# Side-chain changes in a minibinder against a BlaI family repressor

The target is the penicillinase repressor, a BlaI family transcriptional regulator from Eubacteriales.

Target sequence: MRLSDSEWKIADCLWKNESMTITELTHELSPDTGWSKNTIITLLKRMIDKGAVTYVQEDRAKRFCPVIDRTEAELEETTSFLDKVYKGNIGLMISNLIGSEQLTEEQLEELRKIIKEG

Starting binder sequence: SEEGKRQTRIFLLKIKIGSTQRIIALAAKIIPQIEKMIAQAEEELKSASGEEAELLKAVIAGLKLAKAMLEELKAQSEQYLKDLKAALAEAES

Predicted complex (target, then binder):
């Protein structure tokens, strides 16, 4: 399961705070996103339908909590990335980077350090 | 209530168990993909020279480190899963 960019922003809040109400999410996200409470409700509903978020009833408020762990979500993105580049032959990808001069001398030196320490 | 708190704890433990199981499965899926990438890069290295050879060596080292980190994550997650299941069994008793 993969999260949209907007859904990642909600998930980041939930991973930092363990659980949040809609009001708390709106307060946290509105300054940077301009999202209304209705937008957050819509995104939460989609995330619940995906199985990414759930809630518990605490007193009279629903507190939304992540079902998907941050590490799990990051590994899903890694899997998707590796699936896309797996057929591309890593040697060809590296040769193209060298030919395009995309790596700086600083980046190459950083890689050399990893080799010596590794 | 005490029973409500207990049921909430059981619910949250089951969520953590589920996510931990999925992390283990994802790590187990990714590790062979990295192994294949290492093997491809090592094959390319056989006919590489100069700057290309040095870059391939760096990539191979990075992939081996990434593999080792995922193996450690998987092992730590397997231990965490055991602890979570023990906590769940205690909460349900």
């Amino acid at each position: 399961m993969r999260l949209s960019d907007s859904e990642w922003k909600i998930a980041d809040c939930l991973w930092k705070n363990e659980s949040m109400t809609i009001t708390e999410l709106t307060h946290e996200l509105s300054p940077d996103t301009g999202w209304s409470k209705n937008t957050i409700i819509t995104l939460l509903k989609r995330m619940i339908d995906k199985g990414a978020v759930t809630y518990v009833q605490e007193d009279r408020a629903k507190r939304f909590c992540p079902v998907i762990d941050r590490t799990e979500a990051e590994l899903e993105e890694t899997t998707s990335f590796l699936d896309k580049v797996y057929k591309g032959n890593i040697g060809l990808m590296i040769s193209n980077l060298i030919g395009s001069e995309q790596l700086t001398e600083e980046q190459l030196e950083e890689l050399r350090k990893i080799i010596k320490e590794g | 209530s005490e029973e409500g708190k207990r049921q909430t704890r059981i619910f949250l433990l089951k969520i953590k168990i589920g996510s931990t199981q999925r992390i283990i499965a994802l790590a187990a899926k990714i590790i062979p993909q990295i192994e294949k990438m290492i093997a491809q890069a090592e094959e390319e290295l056989k006919s590489a020279s100069g700057e290309e050879a040095e870059l391939l060596k760096a990539v191979i080292a990075g992939l081996k480190l990434a593999k080792a980190m995922l193996e450690e994550l998987k092992a730590q997650s397997e231990q965490y899963l055991k602890d979570l299941k023990a906590a769940l069994a205690e909460a349900e008793s």

All structures and effects on binding described here are computed predictions, not measurements.

## 1. I30L and K57R

The starting binder, which is the first reference, is changed by I30L and K57R, with no net effect predicted on binding. In binder helix 1, I30 packs against target L75 and T78; the equally hydrophobic leucine keeps L75 and trades T78 for T79. In helix 2, R57 only grazes target I115, as lysine does. Neither change is kept.

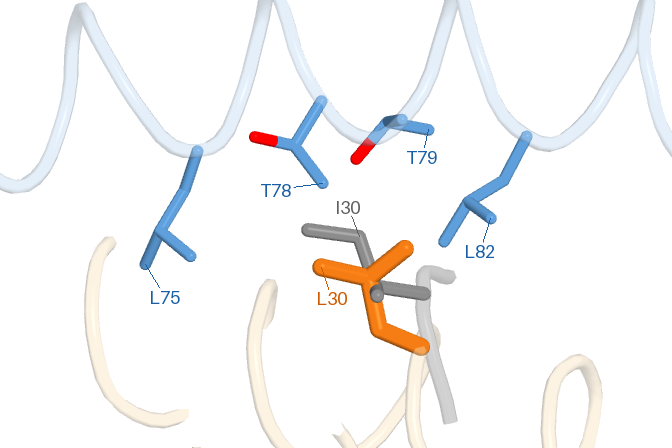
I30L beside target L75, T78, T79 and L82, with the old side chain gray, the new one orange and target residues blue. Each close-up shows one of several predicted models, with close polar atoms joined by dashes; the text counts only contacts that most of the models share.

## 2. K36L and A61Y

The K36L/A61Y mutant is expected to match the affinity of the reference, which stays in place. Binder K36 lies against target Y86, a contact the shorter leucine does not sustain. Binder A61 touches target I115, whereas tyrosine reaches I114 and G118. The losses and gains may offset each other.

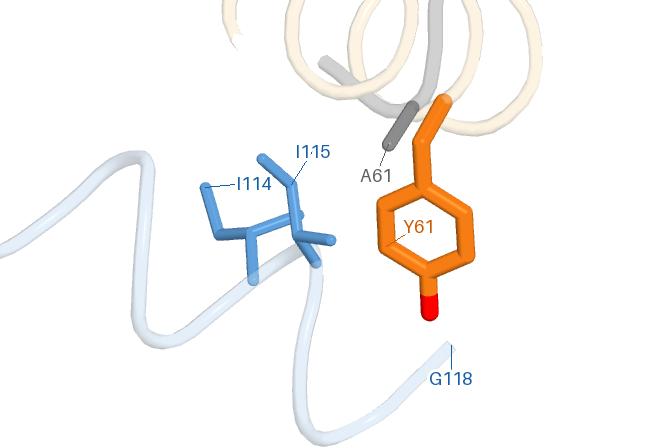
A61Y near target I114, I115 and G118.

## 3. K36F and A41V

The computed verdict on K36F with A41V is essentially unchanged binding. Phenylalanine preserves the contact with target Y86, and V41 meets target G91 where alanine only brushes I90. Binder K29 gains a salt bridge to target D83, but binder A61 leaves target I115. The reference stands.

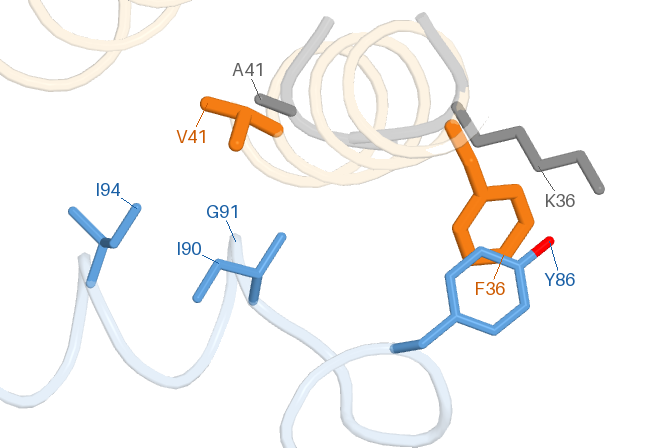
K36F and A41V with target Y86, I90, G91 and I94.

## 4. S19H and K57H

With S19H and K57H, predicted affinity falls sharply. In the reference, binder S19 sits close to target V67, D69 and E72, and binder K57 skims target I115. The mutant has no reliable modelled placement and is dropped. A ring may not fit at position 19, although the two changes cannot be separated.

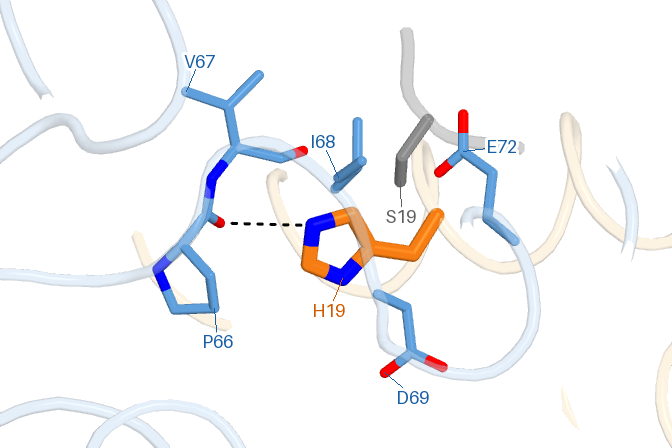
S19H beside target P66, V67, I68, D69 and E72.

## 5. F11Y and S19F

Versus the reference, the F11Y/S19F mutant is predicted to be a far weaker binder. Binder F11 rests on target strand residues T54 and V56; tyrosine adds a hydroxyl to this contact, while position 19 again receives a ring. Crowding is plausible, but no dependable complex emerges to show it. Both changes are discarded.

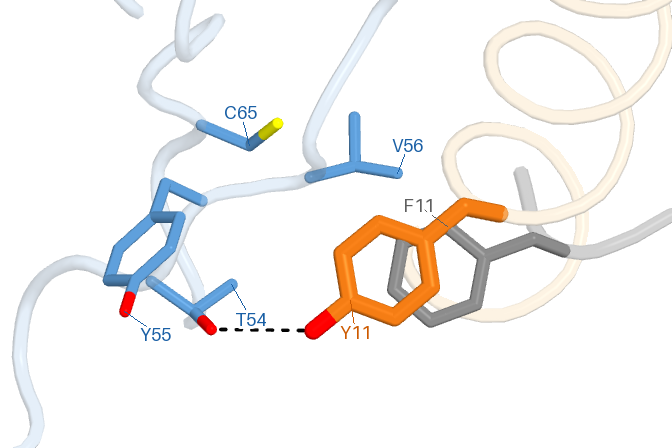
F11Y near target T54, Y55, V56 and C65.

## 6. I30E and K57R

I30E with K57R appears detrimental to predicted binding and is not kept. Binder E30 contacts target L82 in place of L75 and T78, and binder Q33 loses its hydrogen bond to target D83. R57 remains marginal. Only position 30 differs from mutant 1, implicating glutamate, whose charge probably suits this largely nonpolar patch poorly.

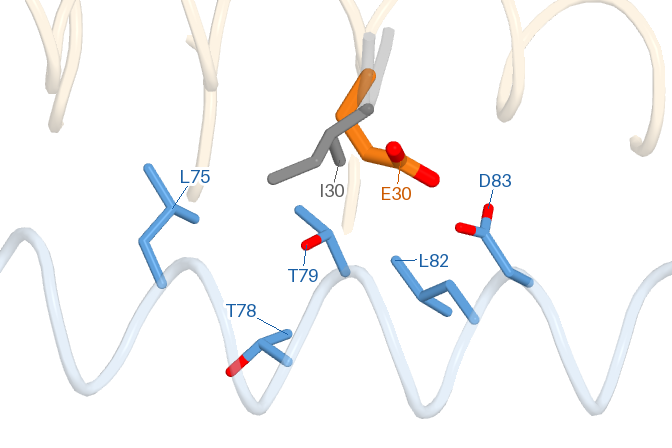
I30E with target L75, T78, T79, L82 and D83.

## 7. I15H and E54L

The binder is changed by I15H and E54L, and a severe impairment of binding is predicted. Binder I15 covers target loop residue V67, while binder E54 hardly reaches target I115. A polar ring may be a poor partner for valine, but the mutant's placement is too uncertain to assign a cause. The reference is retained.

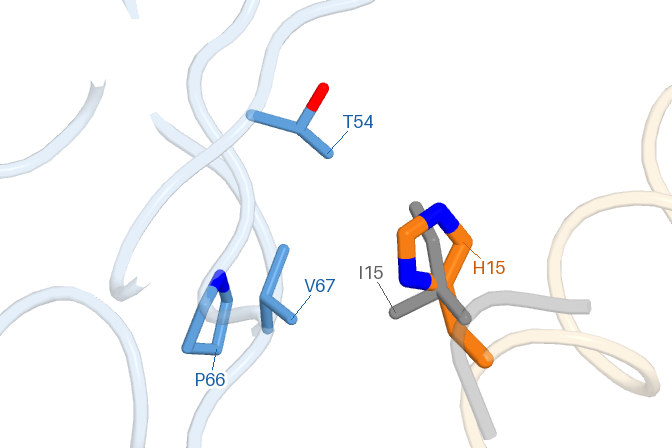
I15H beside target T54, P66 and V67.

## 8. S19E and R22Q

The S19E/R22Q mutant is expected to lose much of its affinity and is set aside. Binder R22 forms a salt bridge with target E72 and a hydrogen bond to the target V67 backbone. Glutamine cannot form that bridge, and E19 brings negative charge near target D69 and E72. No credible complex is obtained, so charge mismatch remains an inference.

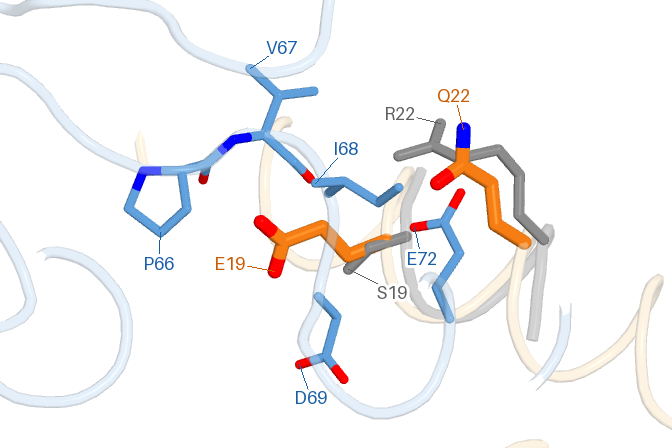
R22Q and S19E, laid onto the earlier design's pose, with target P66, V67, I68, D69 and E72.

## 9. E51S and L73M

The modelled verdict on E51S with L73M is about the same binding. Serine gives up the faint contact of binder E51 with target I98. The flexible M73 keeps leucine's contact with target T71 and adds L75. This extra packing brings no evident advantage, and the reference stays.

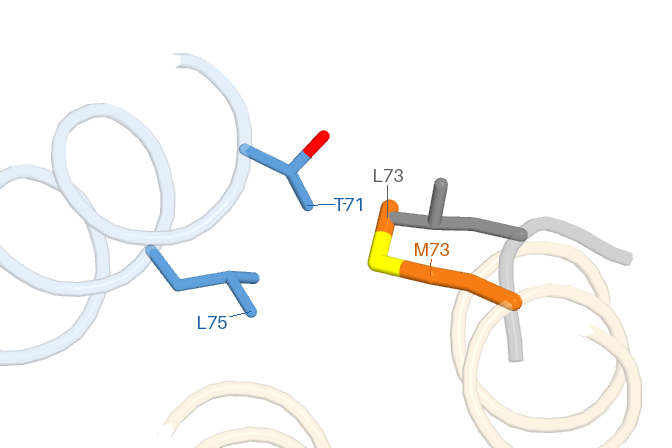
L73M with target T71 and L75.

## 10. F11M and K57Q

With F11M and K57Q, predicted affinity stays roughly where it was. Binder M11 holds target V56 but not T54, Q57 makes no lasting contact, and binder K36 leaves target Y86. Position 11 thus seems to tolerate a nonaromatic hydrophobe. Neither change is adopted.

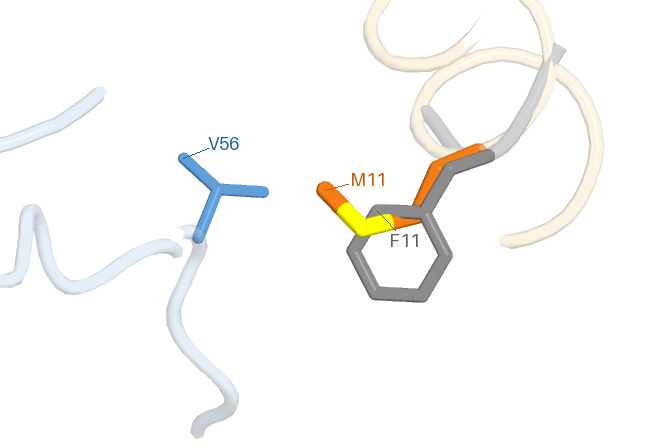
F11M beside target V56, with the old binder laid onto the new pose.

## 11. L26M and A61H

Versus the reference, the L26M/A61H mutant is predicted to be the weaker binder and is dropped. Binder M26 touches target E72, L75 and E76, as leucine does, while H61 meets target G118 instead of I115. Binder K29 and I30 lose target T79 and T78, respectively, suggesting looser seating of helix 1.

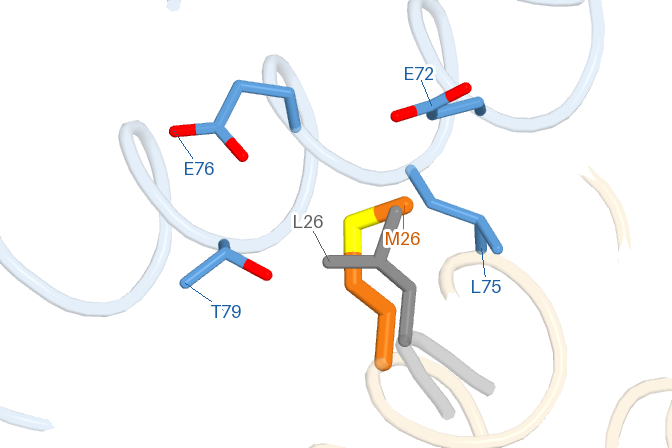
L26M with target E72, L75, E76 and T79.

## 12. E54A and L56Y

E54A with L56Y appears beneficial to predicted binding. Binder L56 has no persistent target contact, but the larger tyrosine reaches target I94. Position 54 stays peripheral, grazing target R112 instead of I115. Added hydrophobic burial may explain the gain, though neither change is tested alone. This mutant becomes the reference.

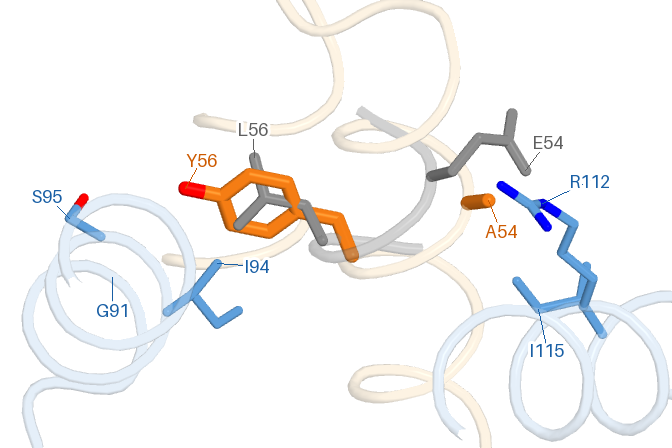
L56Y and E54A with target G91, I94, S95, R112 and I115.

## 13. I30V and Y80R

The binder is changed by I30V and Y80R, with impaired binding predicted. Binder V30, one carbon smaller, loses the packing on target L75 and T78 and only skims T79 and L82. Binder R80 makes a faint contact with target D69, where tyrosine has no steady partner. Either change could be responsible, and neither is kept.

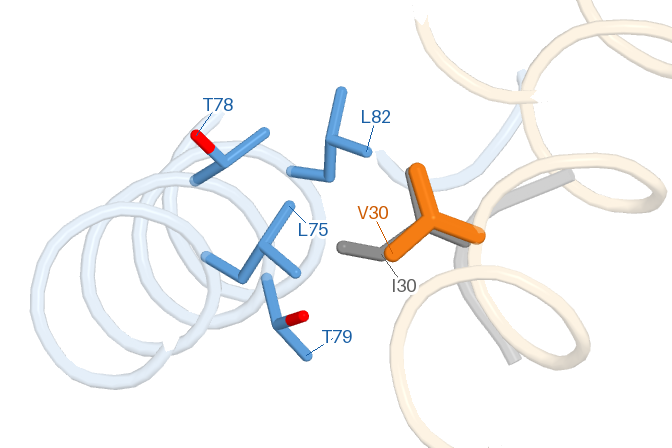
I30V near target L75, T78, T79 and L82.

## 14. L26F and A54Q

The L26F/A54Q mutant is expected to lose affinity, leaving the reference in place. Of leucine's three target partners, binder F26 keeps L75 but loses E72 and E76, and binder I30 loses target L75. Q54 gives up alanine's slight touch on target R112. The ring may disturb helix packing more than new hydrogen bonds from binder S1 to target D59 can offset.

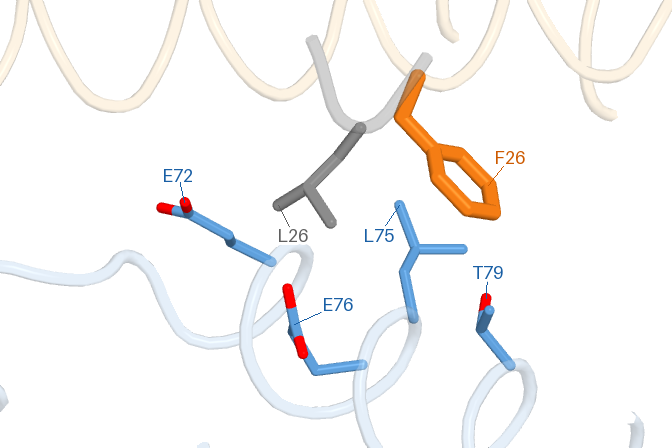
L26F with target E72, L75, E76 and T79.

## 15. P32S and A66G

The computed verdict on P32S with A66G is improved binding. Neither binder position contacts the target steadily, before or after, though binder I30 gains target T79. The contacts do little to explain the result; removing proline may relax helix 1, but glycine's contribution in helix 2 is unknown. Both changes enter the reference.

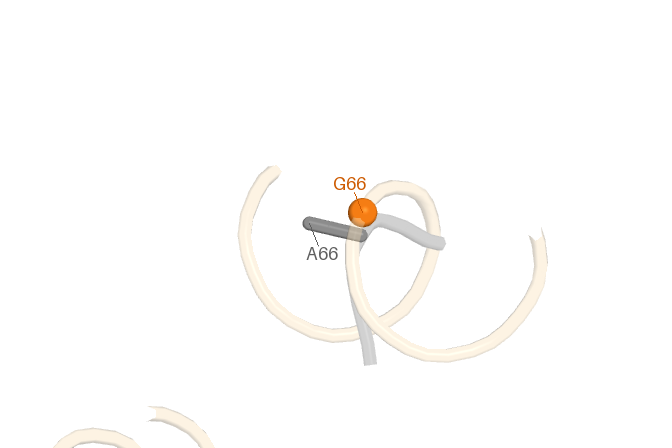
A66G, with no target residue close enough to be drawn.

## 16. I30V and E51K

With I30V and E51K, predicted affinity falls. Binder V30 keeps target T78 and T79 but loses L75, as does binder L73. K51, like glutamate, only brushes target I98. Reduced cover of target L75 may matter here, but the cause is not isolated. The reference is unchanged.

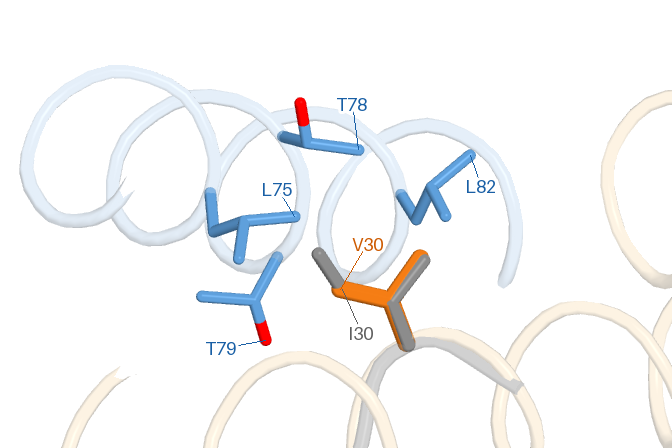
I30V beside target L75, T78, T79 and L82.

## 17. I30V and M37L

Versus the reference, the I30V/M37L mutant is predicted to be the stronger binder, and both changes are kept. Binder V30 retains only target T78. Binder M37 contacts target L82 and I90, whereas the branched leucine nestles against L82, V85 and Y86. Binder Q40 gains packing and a hydrogen bond to the backbone at target Y86, although binder Q33 loses its bond to target D83. Target L75 again loses cover, so that loss need not be decisive. Since I30V also occurs in two mutants predicted to be weaker, leucine may compensate for it or act together with it.

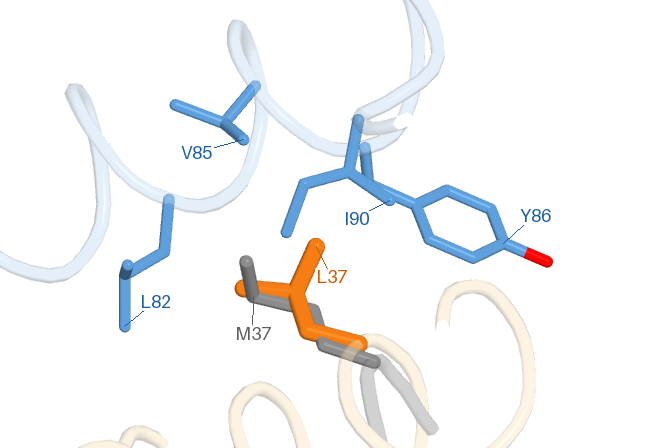
M37L with target L82, V85, Y86 and I90.

## Final design and the preferences of the target

Mutant 17 is the best design overall, carrying I30V, P32S, M37L, E54A, L56Y and A66G. It is predicted to bind far better than the starting binder, with a confidently modelled interface.

Final binder sequence: SEEGKRQTRIFLLKIKIGSTQRIIALAAKVISQIEKLIAQAEEELKSASGEEAALYKAVIAGLKLGKAMLEELKAQSEQYLKDLKAALAEAES

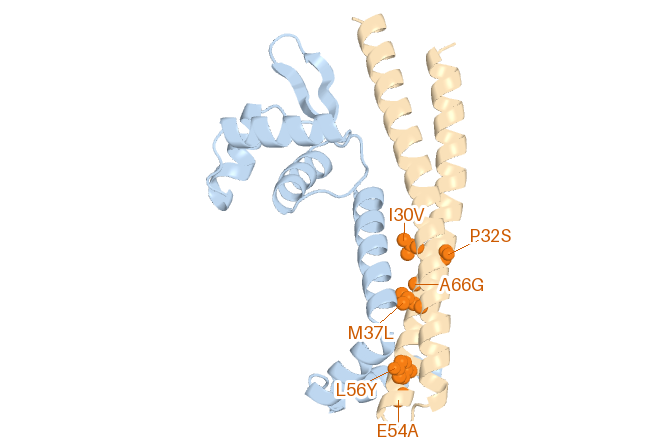
The final complex, with the target pale blue, the binder pale orange and side chains that differ from the start as orange spheres.

The predictions favor a largely hydrophobic face along binder helix 1. Phenylalanine or methionine at position 11 covers target V56, I15 meets target V67, and I23 and L26 lie along target D69 to E76. Position 30 suits an aliphatic residue, with valine favored only alongside L37, which packs on target L82, V85 and Y86. Binder R22 supplies positive charge opposite target E72, while Q33 and Q40 hydrogen bond to the target backbone.

On helix 2, the favored design places large nonpolar surfaces, L55 and Y56, against target I94, with binder E52 hydrogen bonding to target S95. It also has serine in place of proline at binder position 32 and glycine at 66, both away from the contact surface.

The predictions disfavor glutamate at binder position 30 and every mutant that enlarges S19. Mutants that replace I15, R22 or L26 also fare worse, although each carries a second change that may share the blame.